Client: Which surface of the target, a DUF3297 family protein from Rheinheimera, does this antibody Fv cover?

Target: MNDTTARPELPDRLSVQPRSPFYNAAVFEFDIGIRLNGKERFDVEEYCISEGWVKVPAGKAVDRRGQPLLMTMKGTVEAYYR

Starting Fv: VH: QVQLTESGPGLVAPSQSLSITCTVSGFGFMGLSSHWVRQPPGKGLEWLVVIKLSGSTHYNSALKSRLSISKDNSKSQVFLKMNSLQTDDTAMYYCARGRTLEYWGQGTTLTVSS VL: DIELTQSPATLSVTPGDSVSLSCRASQSVGSYLHWYQQKSHESPRLLIKYASTLESGIPSRFSGSGSGTDFTLSINSVETEDFGMYFCQQDNRFPWTFGGGTKLEIK

Structure prediction before any mutation:
């Protein structure tokens, strides 16, 4: 069965972390692209369009649960389905 | 810049199990689905399995009982396991990313021979 | 499973010729049909997605057409770098399947 379900509207804020209140499994059934200031990024862990930021890994560091420690980068954020 | 690199054991005996790793450089966010595709020498391509960003999977039904796919987002790695190998599992094994298979690794050869 | 039948199996041409490669599906795949090129000792490369959409970076001499069960990849004025294998693939129904390929070779 090809995916014929309507894709959910991409949210203003979205996180790949399953424990985040901004995680959305329905959205993650589809391939997603993120641009920061018009430039494609493949390292985004969370975004917020209205506040104009993305969170990306801060080097190789992880927390005690093994999740990457994140840093915030400001700019114009676009999210789209690929 | 995105690169995909497969690594595996090269040569295995029949009835044993295979583990192949796809390492994705230049990625932190798992924004694309990941696929495994194989190609026997001199033959065509066979799609094996997908793992999506959500973690959901879909397997080629002909091989489903022998395959599993998993991923480790913190290491940017995708794993293929295949059990009960036979000589006709000899092939080049590719990882690919994106629904329309936009990105491909260079592949890793598996030879199954006694 | 949806079977894709490509024809001809081999196509021998001279650079500058224009060619068409056929892919026929055993049941309708709508427009969920993609084309890949594979040169000797290389990984496949996406050329055309969704029957007719040219992938970024692919020369405009490549085009795709068709819907449902009958699809065509066209190369207008074959260049020497175009020789190799061409595969169609459908993602309308699982499992995703590939055609057996067409070899484009120099005459």

Consultant: It covers a patch of loops and adjoining helix and strand, mixing acidic and hydrophobic side chains. Everything said here about binding, structures and outcomes alike, is computed rather than measured. Numbering is sequential along each chain; binder residues carry VH or VL, and all others belong to the target.

Client: What do VH G28Q and M30I do in CDR-H1? VH Gly28 has a backbone hydrogen bond with Phe42, while VH Met30 has no steady contact.

Consultant: Predicted affinity rises, making this the best design so far. VH Ile30 takes over the backbone bond to Phe42 and packs against Val16, Asp43 and Glu45, while VH Gln28 only grazes the target. The added packing probably helps, though the replacements come together.

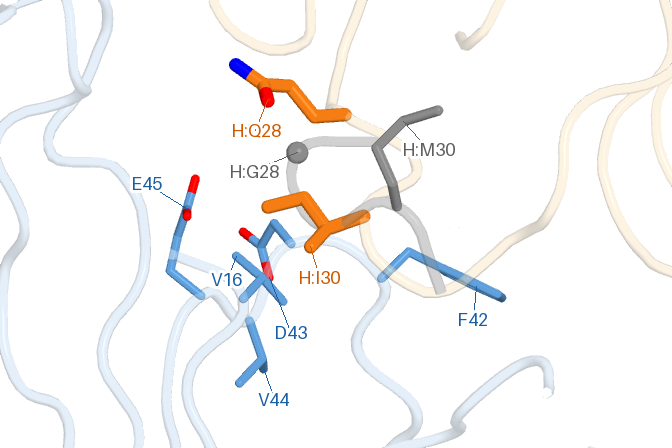
VH M30I and G28Q near Val16, Phe42 and Glu45, with old side chains gray, new ones orange and target residues blue. In every panel, a dashed line is a polar contact in that particular model; only those that persist from model to model count as bonds in the text.

Client: On that design, what about VH F29L and L53D with VL N92R? VH Phe29 rests on Phe42, VH Leu53 packs and backbone-bonds with Phe28, and VL Asn92 has no stable partner.

Consultant: The calculation strongly disfavors this step. The pose shifts, and VL Arg92 forms a salt bridge with Asp3, but VH Asp53 lacks the backbone bond. A carboxylate probably suits the Phe28 ring poorly.

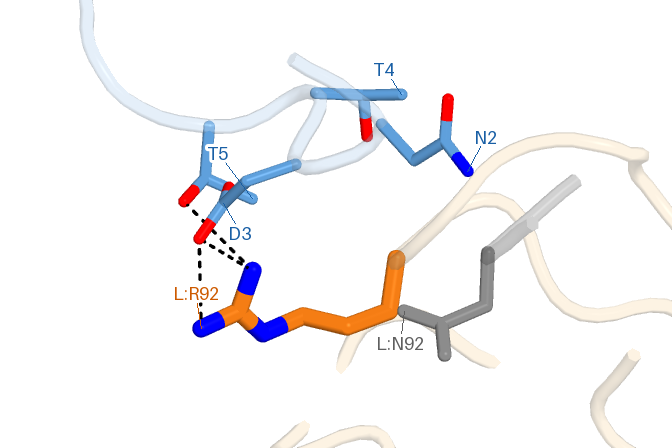
VL N92R beside Asp3, Thr4 and Thr5.

Client: And VH Q28G with I30S, replacing that grazing glutamine and the isoleucine against Val16, Asp43 and Glu45?

Consultant: Predicted affinity falls. VH Ser30 hydrogen-bonds to the Val44 backbone, which apparently cannot repay the lost packing and Phe42 bond.

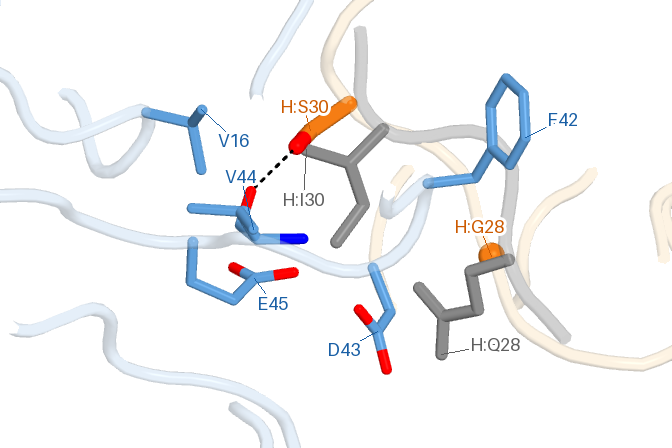
VH I30S and Q28G near Phe42 and Val44.

Client: Suppose those same residues change by VH Q28R and I30Y, alongside VH S56Y, where serine hydrogen-bonds to Glu29?

Consultant: This is heavily disfavored by the calculation. No reliable binding arrangement emerges, so contacts cannot explain it; the larger side chains may crowd the interface.

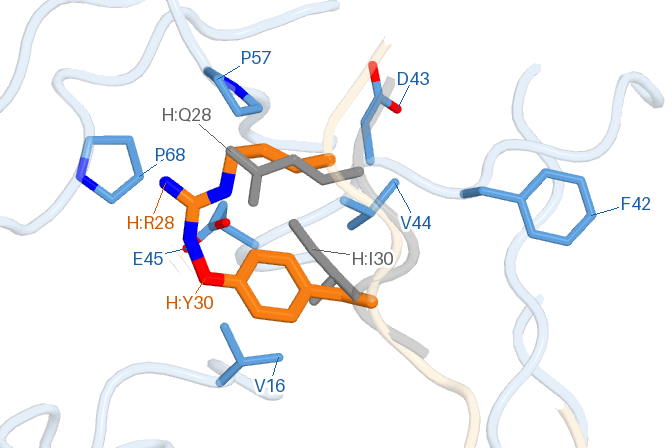
VH I30Y and Q28R near Val16, Phe42 and Glu45.

Client: What about VH G31R and S33P? VH Gly31 pairs with the Ile32 backbone, and VH Ser33 bonds to Asp31 through backbone and side chain.

Consultant: Predicted affinity falls sharply, again without a trustworthy pose. Proline has neither an amide hydrogen nor a hydroxyl to offer Asp31, and arginine may be too bulky here.

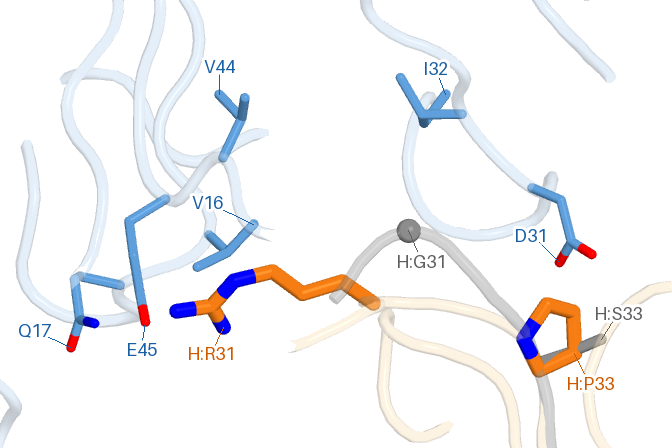
VH G31R and S33P, laid onto the earlier design's pose, near Asp31 and Ile32.

Client: How do VH F27L and K52L fare? VH Phe27 brushes Phe42, and VH Lys52 forms a salt bridge with Glu29.

Consultant: They are strongly disfavored by the calculation. The leucines pack on Phe42 and Glu29 respectively, but the salt bridge is gone, plausibly the main cost.

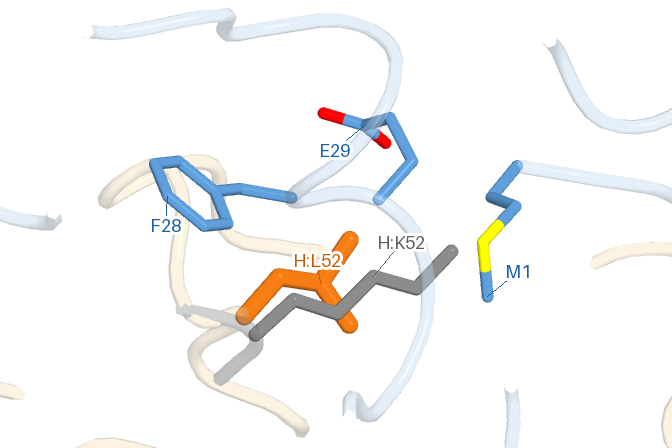
VH K52L beside Phe28 and Glu29.

Client: And VH G31T and Y103F with VL D91N? The glycine pairs with Ile32, VH Tyr103 in CDR-H3 skims Phe42, and VL Asp91 now lacks steady contact.

Consultant: The calculation favors this step, which becomes the best design so far. VH Thr31 hydrogen-bonds to the backbones of Ile32 and Phe42 through both its backbone and hydroxyl, and packs on Ile32. VH Phe103 settles against Phe42, VH Glu102 gains a salt bridge with Arg82, and VL Asn91 stays unengaged. Threonine's bridging looks useful, though its share is not isolated.

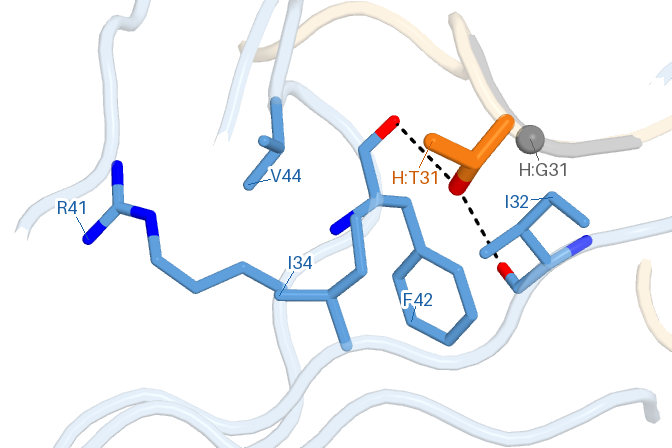
VH G31T between Ile32 and Phe42.

Client: From there, what about VH I30L with VL Y50F? VH Ile30 now also touches Val44 and Pro57, and VL Tyr50 bonds to the Arg82 backbone.

Consultant: Predicted affinity holds about level, so neither is kept. VH Leu30 packs less widely but retains the Phe42 backbone bond. VL Phe50 loses contact, while VH Arg99 picks up a bond to Arg82, perhaps compensating.

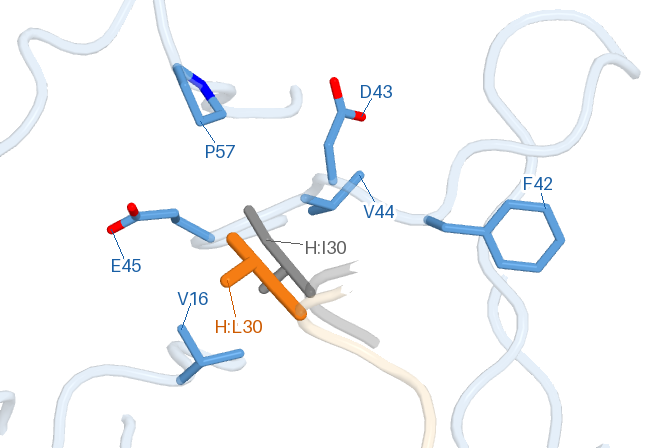
VH I30L near Phe42, Asp43 and Glu45.

Client: And VH S54D with F103A? VH Ser54 binds Phe28 and Glu29, and VH Phe103 leans on Phe42.

Consultant: There is a large fall in predicted affinity. VH Asp54 reaches Tyr23 but loses serine's hydrogen bonds, and VH Ala103 loses contact. Repulsion from Glu29 and a less covered Phe42 could both contribute.

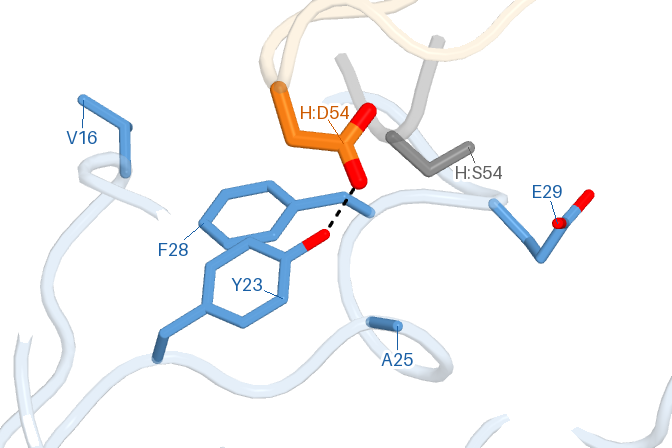
VH S54D near Tyr23, Phe28 and Glu29.

Client: What of VH I30K, replacing the isoleucine spanning Val16 to Pro57, with VL W96N, whose tryptophan brushes Asp3?

Consultant: The calculation is essentially indifferent, and isoleucine stays. VH Lys30 keeps the Phe42 backbone bond and adds a salt bridge with Glu45. VL Asn96 makes no steady contact, and VH Arg99 loses its Asp3 salt bridge, so gains and losses may cancel.

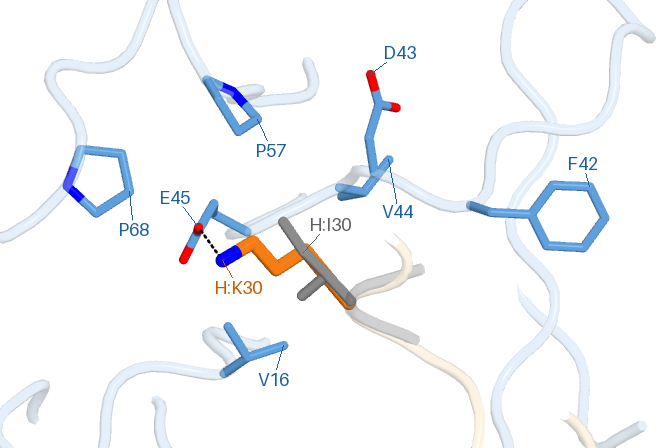
VH I30K near Phe42 and Glu45.

Client: How about VH L32Y and L53H? VH Leu32 packs among Asp31, Phe42 and Arg82, and VH Leu53 against Phe28.

Consultant: Predicted affinity falls steeply. VH Tyr32 bonds to Arg82 and VH His53 to Val16, but the backbone bonds from VH positions 53 to Phe28 and 30 to Phe42 disappear. The rings may push the loops out of register.

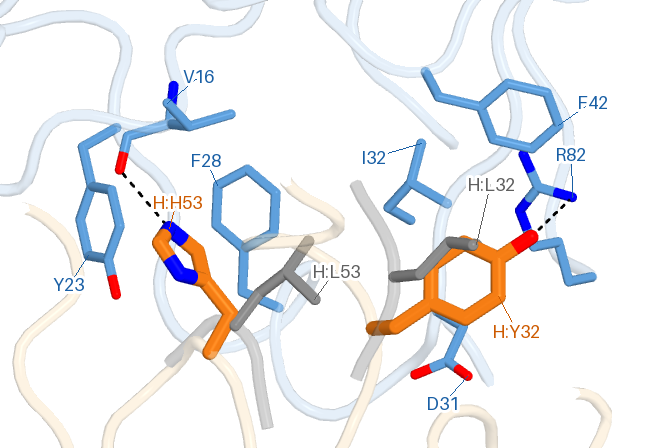
VH L53H and L32Y near Val16, Phe28, Phe42 and Arg82.

Client: And VH Q28G with VL F94Y? The glutamine lightly touches Phe42, Asp43 and Pro57; VL Phe94 packs on Asp3.

Consultant: The pair is disfavored by the calculation. Both new residues make only glancing contact, and VH Thr31 loses its bonds to Phe42. Glycine may loosen CDR-H1, although the tyrosine could also matter.

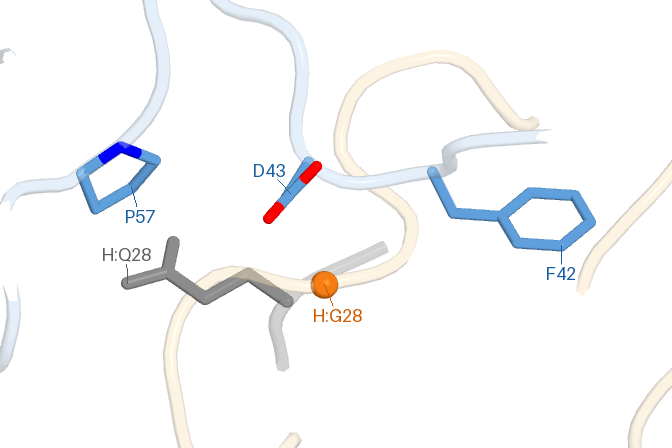
VH Q28G near Phe42, Asp43 and Pro57.

Client: What about VH L32F and S33N, where both existing residues contact Asp31?

Consultant: Predicted affinity falls a long way. VH Asn33 keeps the Asp31 bonds and adds one to Glu29, but VH Phe32 leaves Asp31, and VH Phe29 and Ile30 lose packing. Extra bulk probably displaces the loop.

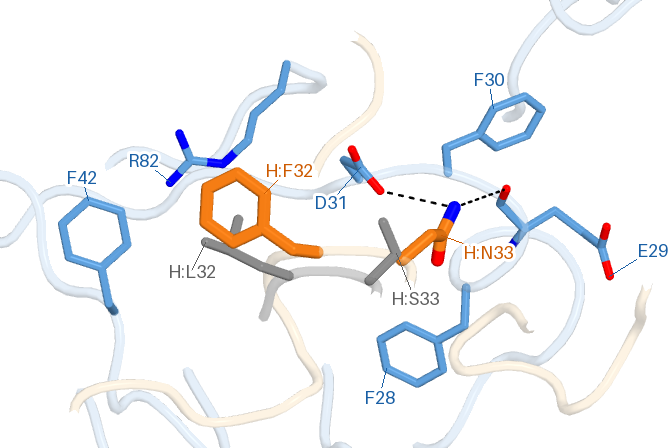
VH L32F and S33N near Glu29, Asp31 and Phe42.

Client: And VH I30Y with G98K? The isoleucine backbone-bonds to Phe42, and VH Gly98 just reaches Asp31.

Consultant: The calculation disfavors them by a wide margin. VH Tyr30 bonds to Glu45, but neither it nor VH Thr31 holds the Phe42 backbone. VH Lys98 also puts positive charge beside Arg82, which is likely repulsive.

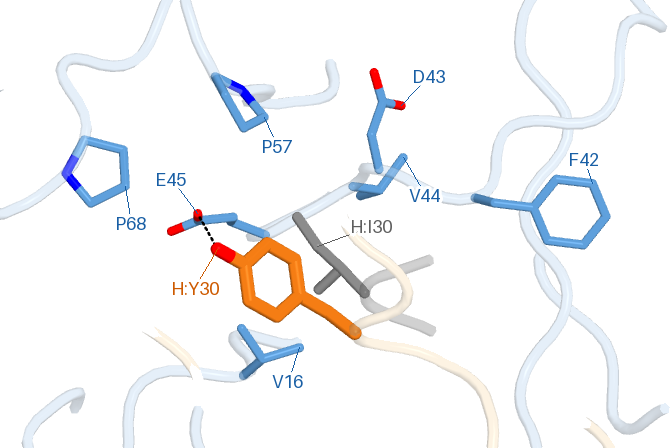
VH I30Y near Val16, Phe42 and Glu45.

Client: Suppose VH L32F comes with G98S, again changing the leucine and glycine next to Asp31?

Consultant: Predicted affinity falls. VH Ser98 hardly engages, VH Phe32 loses Asp31, and VH Ile30 loses its Phe42 bond. Every variant with a ring at VH position 32 disturbs VH Ile30, suggesting limited room, though each includes another replacement.

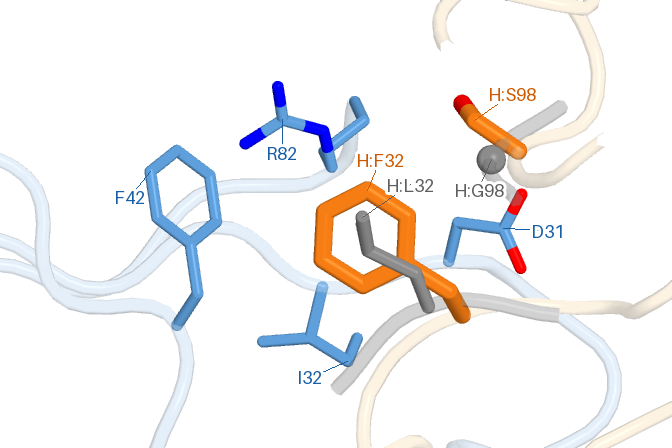
VH L32F and G98S near Asp31, Phe42 and Arg82.

Client: What about VH T31S with VL N92S? The threonine bridges Ile32 and Phe42, while VL Asn92 skims the target's N-terminus.

Consultant: This step is disfavored by the calculation. VL Ser92 gains a backbone bond with Asp3, but VH Ser31 holds only Ile32. Threonine's methyl group may orient the residue to reach both backbones.

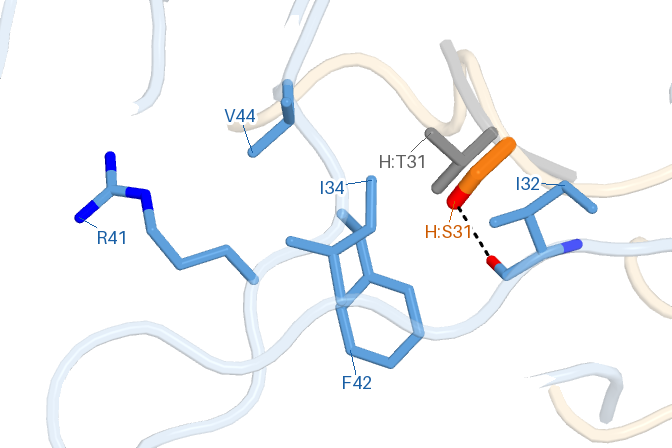
VH T31S near Ile32 and Phe42.

Client: And VH F29I with R99N? VH Phe29 packs on Phe42; VH Arg99 contacts Asp31 and forms a salt bridge with Asp3.

Consultant: Predicted affinity rises, and this becomes the best design so far. VH Asn99 keeps the Asp31 contacts, packs on Met1 and bonds to the Arg82 backbone, while VH Ile29 only brushes Phe42. A short, neutral side chain may fit better near Arg82, but either replacement could contribute.

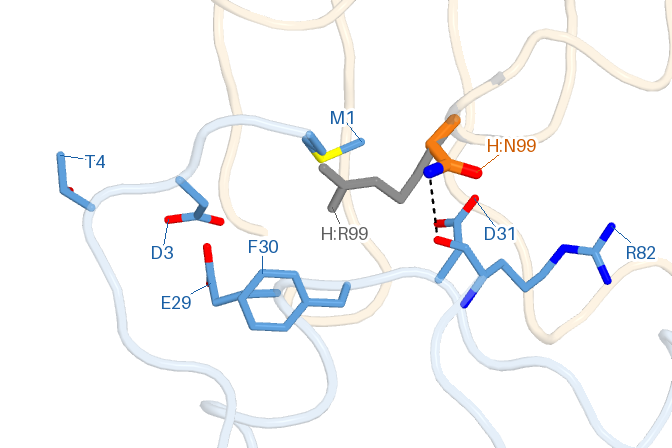
VH R99N near Met1, Asp31 and Arg82.

Client: On that design, how do VH I29K and VL N92Q fare? The existing residues lightly touch Phe42 and Asn2, respectively.

Consultant: Predicted affinity falls. Their own contacts are unchanged and explain little, but VH Ile30 loses its Phe42 bond and some packing. A hydrophobic residue at VH position 29 may support the loop's shape.

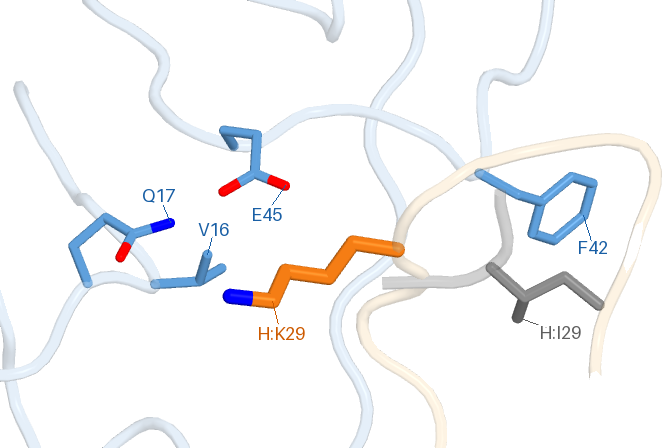
VH I29K near Val16, Phe42 and Glu45.

Client: Which design is best overall?

Consultant: The one carrying VH G28Q, F29I, M30I, G31T, R99N and Y103F with VL D91N. Its predicted affinity is far above the starting design's, with a confidently modelled interface.

Final Fv: VH: QVQLTESGPGLVAPSQSLSITCTVSGFQIITLSSHWVRQPPGKGLEWLVVIKLSGSTHYNSALKSRLSISKDNSKSQVFLKMNSLQTDDTAMYYCARGNTLEFWGQGTTLTVSS VL: DIELTQSPATLSVTPGDSVSLSCRASQSVGSYLHWYQQKSHESPRLLIKYASTLESGIPSRFSGSGSGTDFTLSINSVETEDFGMYFCQQNNRFPWTFGGGTKLEIK

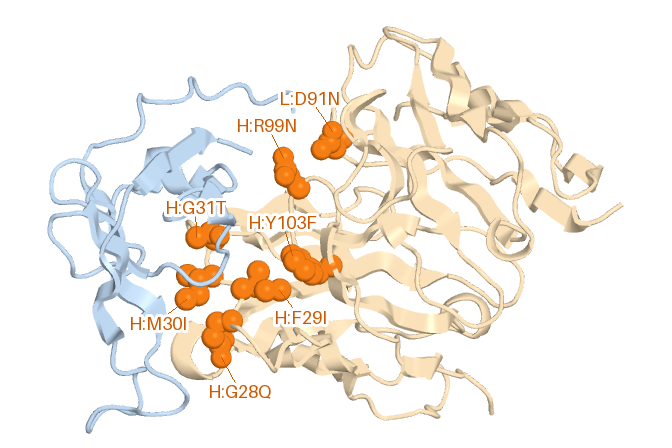
The whole final complex, with the target pale blue, the binder pale orange and side chains differing from the start as orange spheres.

Client: What does this target want from a binder?

Consultant: The predictions favor a CDR-H1 hydrogen-bonded to Asp31 and the backbones of Ile32 and Phe42. That suggests threonine at VH 31, leucine at VH 32 and serine at VH 33, with isoleucine at VH 30, where leucine or lysine seems tolerated. Around Phe28 and Glu29, they favor VH Lys52 for charge, VH Leu53 for packing, and VH Ser54 and Ser56 for hydrogen bonds. VH Phe103 covers Phe42, while VH Asn99 and Glu102 meet Arg82.

Since replacements come in groups, individual preferences remain inferences. The predictions argue against rings at VH 30 and 32, glycine at VH 28, proline at VH 33, acids at VH 53 and 54, and lysine at VH 29 or 98. New side-chain contacts seldom appear to repay the loss of those backbone hydrogen bonds.